The target is methylated-DNA--protein-cysteine methyltransferase, a repair protein that removes alkyl groups from guanine in DNA. The site addressed here spans helices and loops, combining exposed arginines with a phenylalanine and several small residues.

Target sequence: MIYTAHYTSPLGGITLASDGIALTGLYFDGETGCPPCDAAHKKDLPVFGEVVKWLDLYFAGKEPDFMPTLNPTGTSFQMSVWAILRAIPFGETTTYGAIAKQLEKDTGRRMSAQAVGGAVGRNPISILIPCHRVIGANGSLTGYAGGLDKKEYLLELEGII

The starting design, an 85-residue minibinder: MTEREKKILDILVKKGILKFGYDPDKQSDEELEENMKRLVKWLWENGDKKWEEGGEIFTADEIEDVVIDQHNRLLDVLEERRRKR

Computed backbone of the complex, before any changes:
């Protein structure tokens, strides 16, 4: 069962998705993966209340001091990449190459920045899993779900650029 | 390389995800680079989907591991060739 709620942000509409307990998705309007409005159950869930409070603080330019319960679903590789993303502090960045090196250290397996990029790009919970904080080795923004304008906004909000 | 890994590589070739076969030592530098782009494209577009082929089920985790390992093999061959130049 998929439950949804809507949040109005400075970047436009956001659809939140939940399994009833944890946040499973955060999508900008029109983003691939967003549940269809008429196929999901709108419901006032406690996790949505926590996410709304988190987003209100975040879009006010503040680092929230709590985290809603998240349950992103993907392959084991994707989930290992997303775990590294969750550890990137507010106001800081890393590179696709640095993530790849961390995975090589953790697993002993050769890892390319390009393979990491695939997993970063498939992040189902934008903002709260901060894939916008990952940049190219030359400082280029490269890509972002919902477009590079949104990535720039988020990085500016955090004081990075 | 396991027999299951070889089956997944064969399927990648049959589906047109890999071109020129899967043996990197038999491919030109340009062919290696094209196949690397194809594998990355697959990871970005398809990396969470399973396959059913010939009565067997291949999980998304298995397919993704083979795709990543193959990308690494192609890169290793390219880097070795560049060092020898």
């Amino acid at each position: 069962m998929i439950y949804t709620a809507h949040y109005t942000s400075p970047l436009g509409g956001i659809t939140l998705a939940s399994d009833g307990i944890a946040l499973t998705g955060l999508y900008f309007d029109g983003e691939t993966g967003c549940p269809p409005c008429d196929a999901a159950h709108k419901k006032d869930l406690p996790v949505f209340g926590e996410v709304v409070k988190w987003l209100d603080l975040y879009f006010a330019g503040k680092e929230p001091d709590f985290m809603p319960t998240l349950n992103p679903t993907g392959t084991s590789f994707q989930m290992s990449v997303w775990a590294i993303l969750r550890a990137i502090p507010f106001g800081e960045t890393t590179t696709y190459g640095a993530i790849a090196k961390q995975l090589e250290k953790d697993t002993g397996r050769r890892m390319s920045a390009q393979a990491v990029g695939g997993a970063v790009g498939r992040n189902p919970i934008s903002i709260l899993i901060p894939c916008h904080r990952v940049i190219g080795a030359n400082g280029s923004l490269t890509g972002y779900a919902g477009g590079l304008d949104k990535k720039e906004y988020l990085l500016e909000l955090e004081g990075i650029i | 390389m396991t027999e299951r890994e070889k089956k997944i590589l064969d399927i990648l070739v049959k589906k047109g995800i890999l071109k020129f076969g899967y043996d990197p030592d038999k491919q030109s530098d340009e062919e290696l680079e094209e196949n690397m782009k194809r594998l990355v494209k697959w990871l970005w577009e398809n990396g969470d989907k399973k396959w059913e082929e010939g009565g067997e089920i291949f999980t998304a985790d298995e397919i993704e591991d083979v795709v990543i390992d193959q990308h690494n093999r192609l890169l290793d061959v390219l880097e070795e060739r560049r060092r020898k130049r």

The binder faces the site with its second and third helices. All structures and binding outcomes here are predictions from computer models, not measurements. Each trial makes substitutions in the best design so far and is compared with it.

## Trial 1: Positions 75 and 79

The binder changes from leucine 75 to phenylalanine and glutamate 79 to aspartate. Both sit in helix 3, where Leu75 rests against the target's Arg110 and Glu79 forms a salt bridge with it. Predicted binding is weaker. Phe75 only grazes the arginine, and Asp79 loses steady contact, perhaps because it is shorter.

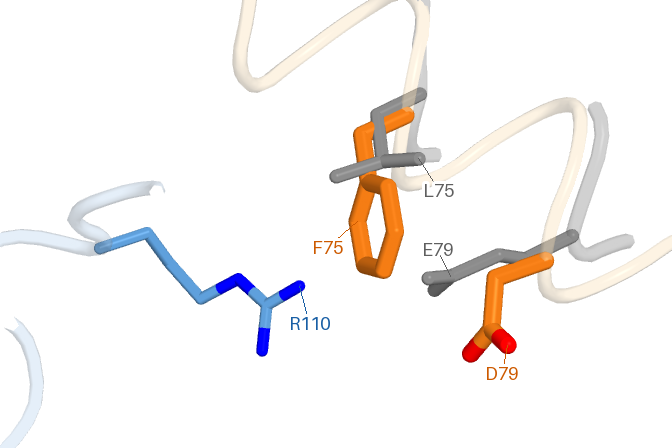
Leucine 75 to phenylalanine and glutamate 79 to aspartate beside target Arg110, with old side chains gray, new ones orange and target residues blue. Each close-up shows one of several predicted models, with close polar atoms joined by dashes; a bond that most other predictions lack is treated as absent in the text.

## Trial 2: Positions 29 and 40

Helix 2 takes aspartate 29 to glutamate, at a position without steady target contact, and valine 40 to glutamate, against target Gln114. This is a better predicted binder, and both substitutions carry forward. Glu40 still meets Gln114. Binder Glu45 gains a backbone hydrogen bond to target Arg122 and binder His71 reaches Gln114, so the benefit may be indirect.

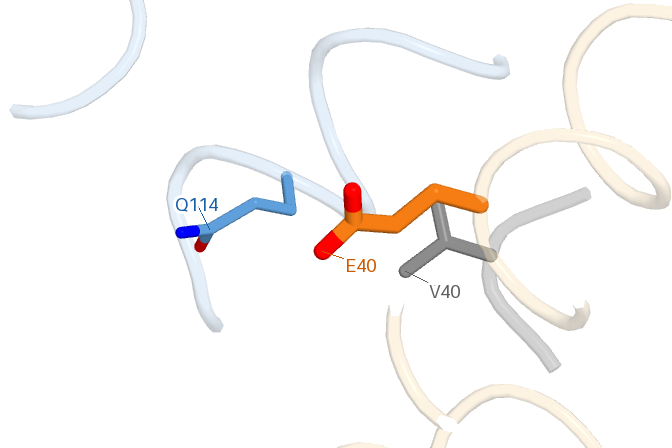
Valine 40 to glutamate beside target Gln114.

## Trial 3: Positions 45 and 47

Next come glutamate 45 to aspartate and, in the adjoining loop, glycine 47 to aspartate. Glu45 bonds to target Arg122, while Gly47 brushes target Thr75, Gln78 and Arg122. Predicted binding is much weaker. Both aspartates only skim Arg122, although their binder neighbours gain hydrogen bonds. The loop may need glycine's flexibility.

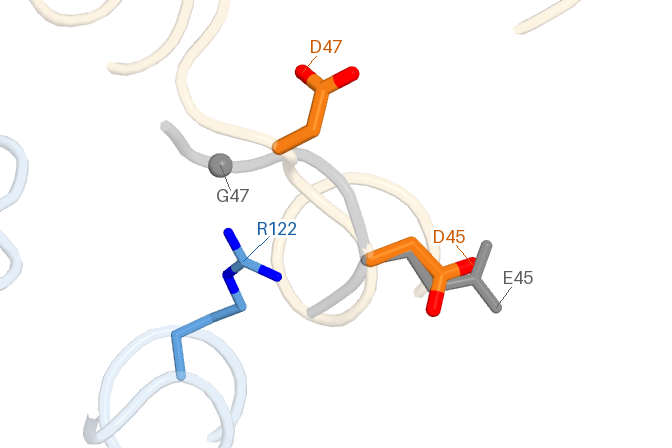
Glycine 47 to aspartate and glutamate 45 to aspartate near target Arg122, with the old binder overlaid on the new pose.

## Trial 4: Positions 64 and 69

Helix 3 takes glutamate 64 to alanine and aspartate 69 to histidine. Glu64 hydrogen-bonds to target Thr75 and touches Phe77, while Asp69 pairs with target Arg109. The variant is a far poorer predicted binder, with no reliable placement on the target. Removing both acids probably costs it polar anchors.

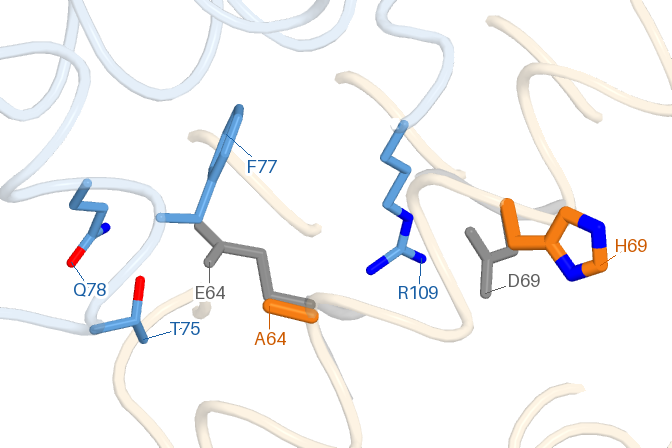
Glutamate 64 to alanine and aspartate 69 to histidine, with target Thr75, Phe77 and Arg109.

## Trial 5: Positions 44, 46, 61 and 64

This trial combines tryptophan 44 to glycine, asparagine 46 to tryptophan, aspartate 61 to leucine and glutamate 64 to histidine. Trp44 covers target glycines, Asn46 grazes target Arg122, and the acids bond to target Ser76 and Thr75. Predicted binding is far weaker, and the complex is uncertain. Lost packing and hydrogen bonds could both contribute.

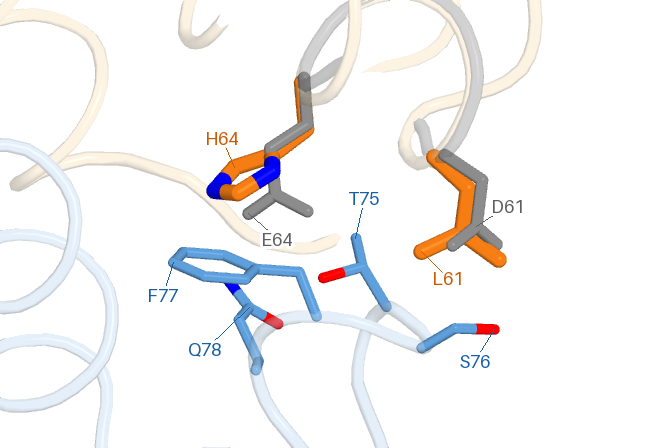
Aspartate 61 to leucine and glutamate 64 to histidine near target Thr75 and Ser76, overlaid on the earlier pose.

## Trial 6: Positions 43 and 72

The substitutions are leucine 43 to valine, against target Ala115, and asparagine 72 to aspartate, where the binder bonds to the backbone of target Arg110. The result is a poorer predicted binder. Yet Val43 adds contact with target Phe77, and Asp72 adds a salt bridge to Arg110. Packing lost elsewhere, on target Gln114 and Gly121, may outweigh these gains.

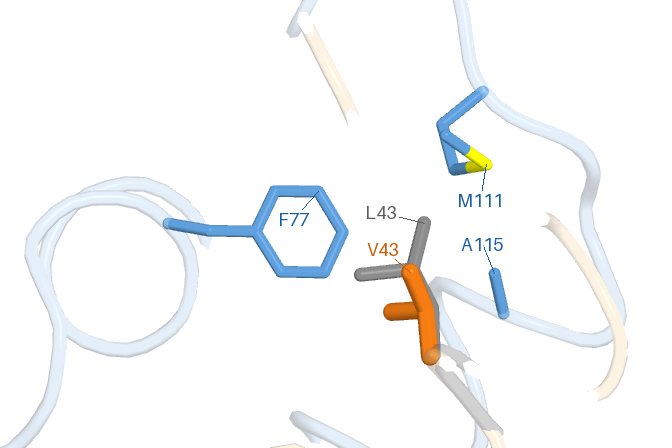
Leucine 43 to valine near target Phe77, Met111 and Ala115, with the old binder overlaid on the new pose.

## Trial 7: Positions 46 and 76

Here asparagine 46 to aspartate accompanies aspartate 76 to glutamate. Asn46 lightly touches target Arg122, and Asp76 forms a salt bridge with target Arg110. Predicted binding is much weaker. Asp46 stays marginal, while Glu76 loses the bridge despite keeping the charge, which suggests that geometry matters too.

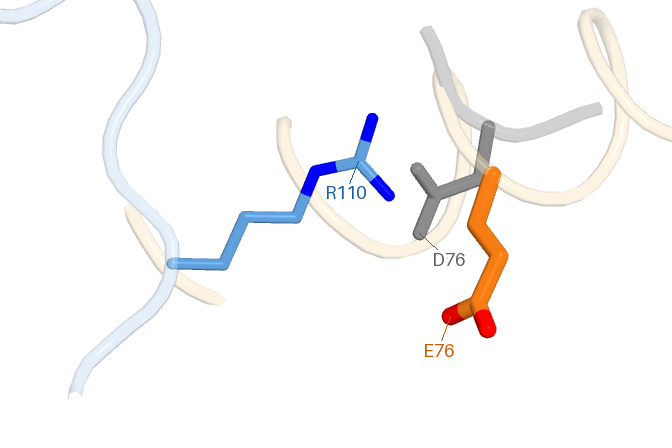
Aspartate 76 to glutamate beside target Arg110.

## Trial 8: Positions 64, 68, 72 and 79

Helix 3 receives glutamate 64 to lysine, isoleucine 68 to lysine, asparagine 72 to tryptophan and glutamate 79 to alanine. Ile68 nestles against target Phe77, Arg109 and Ala115, and the others hold target Thr75 or Arg110. This is a much poorer predicted binder, without a dependable pose. Adding lysines near the target's arginines plausibly causes repulsion.

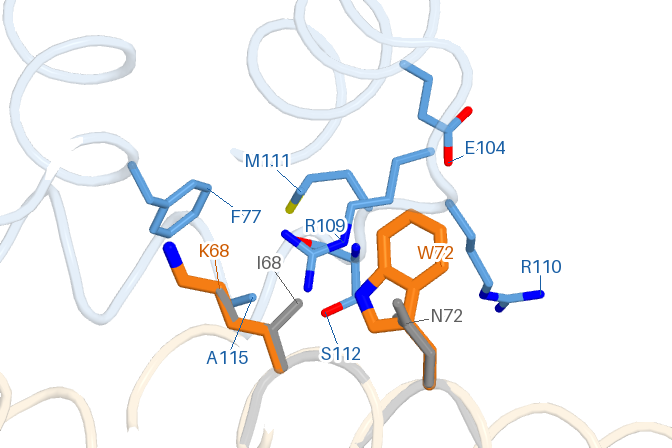
Asparagine 72 to tryptophan and isoleucine 68 to lysine near target Phe77, Arg109 and Arg110, overlaid on the earlier pose.

## Trial 9: Positions 43, 48, 64 and 69

The changes are leucine 43 to isoleucine, aspartate 48 to tyrosine, glutamate 64 to proline and aspartate 69 to glutamate. The old residues meet target Ala115, Arg122, Thr75 and Arg109, respectively. Predicted binding is far weaker, and no clear arrangement emerges. Proline may disrupt helix 3, though its effect is not isolated.

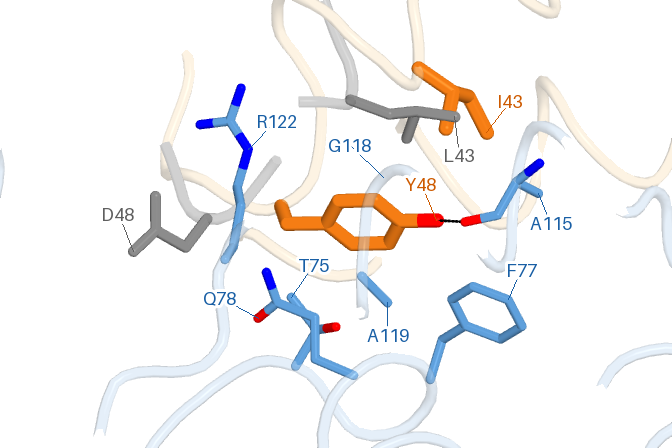
Aspartate 48 to tyrosine and leucine 43 to isoleucine, with target Phe77, Ala115 and Arg122.

## Trial 10: Positions 43, 65, 68 and 72

Leucine 43 to threonine joins aspartate 65 to tyrosine, isoleucine 68 to methionine and asparagine 72 to threonine. Leu43 and Ile68 share target Ala115, Asp65 pairs with target Arg109, and Asn72 bonds to target Arg110. The variant is a far poorer predicted binder and cannot be placed with confidence. It probably disturbs nonpolar packing and charge pairing together.

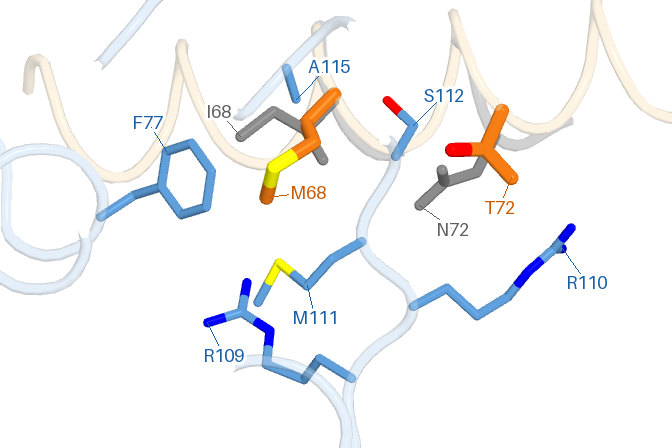
Isoleucine 68 to methionine and asparagine 72 to threonine, with target Phe77, Arg109 and Arg110.

## Trial 11: Positions 45, 48, 65 and 76

Four acids change: glutamate 45 to lysine, aspartate 48 to glycine, aspartate 65 to glutamate and aspartate 76 to leucine. The first two engage target Arg122, the others target Arg109 and Arg110. Predicted binding is much weaker. Lys45 keeps the backbone hydrogen bond, but the other positions lose their salt bridges, a likely cause.

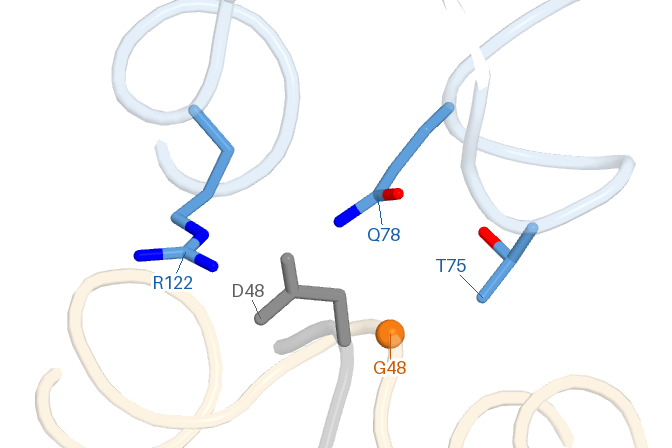
Aspartate 48 to glycine, with target Thr75, Gln78 and Arg122.

## Trial 12: Positions 42, 44, 48 and 64

This set is tryptophan 42 to phenylalanine, tryptophan 44 to arginine, aspartate 48 to asparagine and glutamate 64 to aspartate. Trp42 has no steady target contact, Trp44 lies over target Gly117, Gly121 and Gly143, and the acids hold target Arg122 and Thr75. Predicted binding is stronger, and all four substitutions are kept.

Arg44 lies along target Gly118 and Gly121, Asn48 trades its salt bridge for contact with target Gly74, and Asp64 still bonds to Thr75. Phe42 stays off the interface. Glycines leave backbone exposed, which may suit a long side chain, but the contacts do not clearly explain the gain.

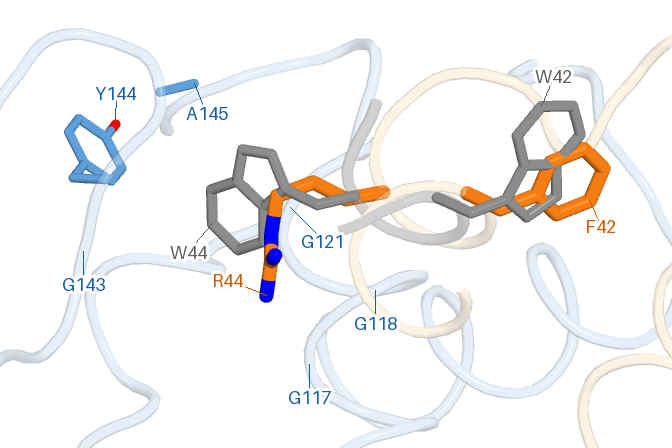
Tryptophan 44 to arginine and tryptophan 42 to phenylalanine, with target Gly117, Gly118, Gly121 and Gly143.

## Trial 13: Positions 40, 44, 61 and 66

The binder takes glutamate 40 to serine, arginine 44 to methionine, aspartate 61 to serine and valine 66 to tryptophan. The first three touch the target's Gln114, glycine patch and Ser76, respectively, while Val66 has no steady target partner. It is a much poorer predicted binder. Those contacts survive, and although binder His71 leaves Gln114, the size of the drop is unexplained.

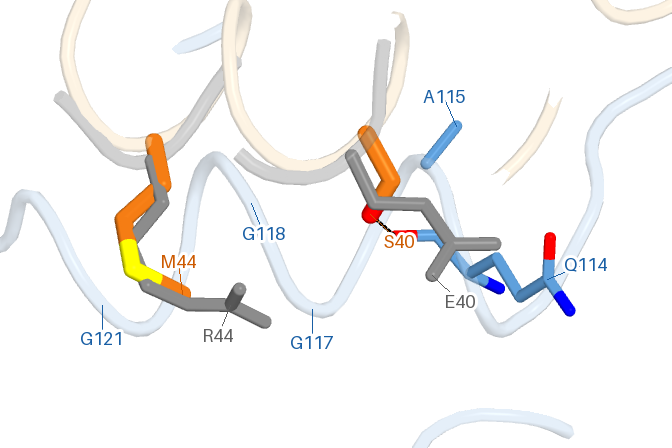
Arginine 44 to methionine and glutamate 40 to serine, with target Gln114, Gly118 and Gly121.

## Trial 14: Positions 40 and 43

In helix 2, glutamate 40 to valine restores the starting residue against target Gln114, while leucine 43 to glutamate replaces a contact with target Ala115 and Gly118. The pair gives a better predicted binder and carries forward. Val40 keeps its partner. Glu43 rests against target Phe77 and Gly118 and hydrogen-bonds to target Gln78. Its carbon stem may preserve packing while its polar atoms add bonds, though neither substitution is tested alone.

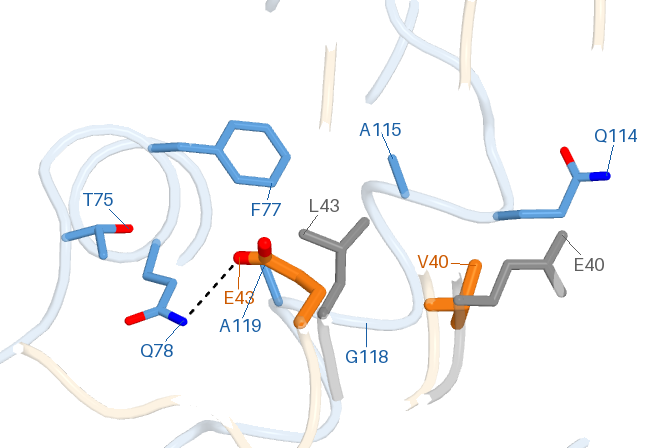
Leucine 43 to glutamate and glutamate 40 to valine, with target Phe77, Gln78, Gln114 and Gly118.

## Trial 15: Positions 72 and 76

Asparagine 72 to arginine and aspartate 76 to glutamate alter two partners of target Arg110, one bonding to its backbone and the other pairing with its charge. Predicted binding is far weaker. Glu76 keeps the salt bridge this time, but Arg72 loses the hydrogen bond and binder Leu75 loses contact. Repulsion between the arginines may contribute.

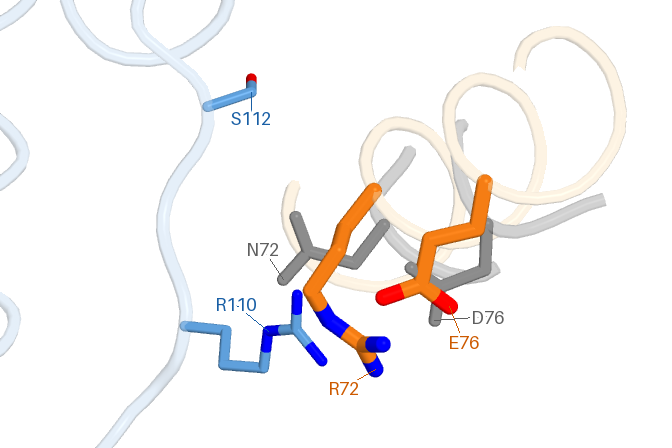
Asparagine 72 to arginine and aspartate 76 to glutamate, with target Arg110 and Ser112.

## What the predictions favor

The best design overall comes from trial 14 and is a far better predicted binder than the start. It carries Glu29, Phe42, Glu43, Arg44, Asn48 and Asp64, with Val40 restored.

Final sequence: MTEREKKILDILVKKGILKFGYDPDKQSEEELEENMKRLVKFERENGNKKWEEGGEIFTADEIDDVVIDQHNRLLDVLEERRRKR

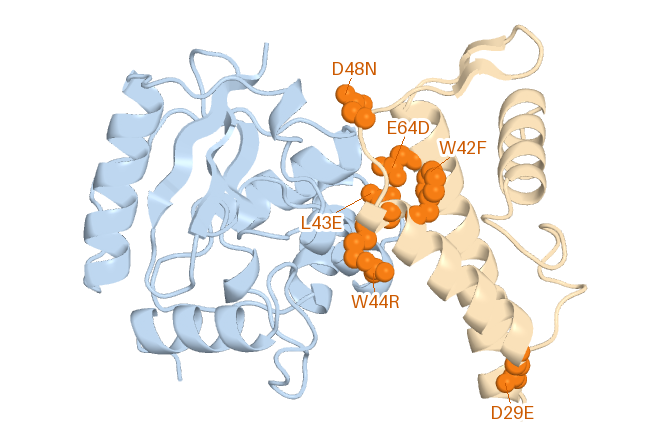
The final complex, with the target pale blue, the binder pale orange and side chains that differ from the start as orange spheres.

The predictions favor an acidic face on binder helix 3. Asp65 and Asp69 pair with target Arg109, while Asp76 and Glu79 pair with target Arg110, supported by the binder's Asn72 and Leu75. Short acids at 61 and 64 hydrogen-bond to target Ser76 and Thr75, and nonpolar Ile68 covers target Phe77. On helix 2, the favored combination is valine at 40 against target Gln114, glutamate at 43 reaching target Gln78, and a long side chain at 44 across the target's glycines.

The predictions argue against positive charges or proline on the contact face of helix 3, and against removing or resizing the acids that meet Arg109 and Arg110. The salt bridge to target Arg122 appears dispensable, at least in one combination. Because every trial changes several residues, these preferences are better supported as patterns than as rules for single positions.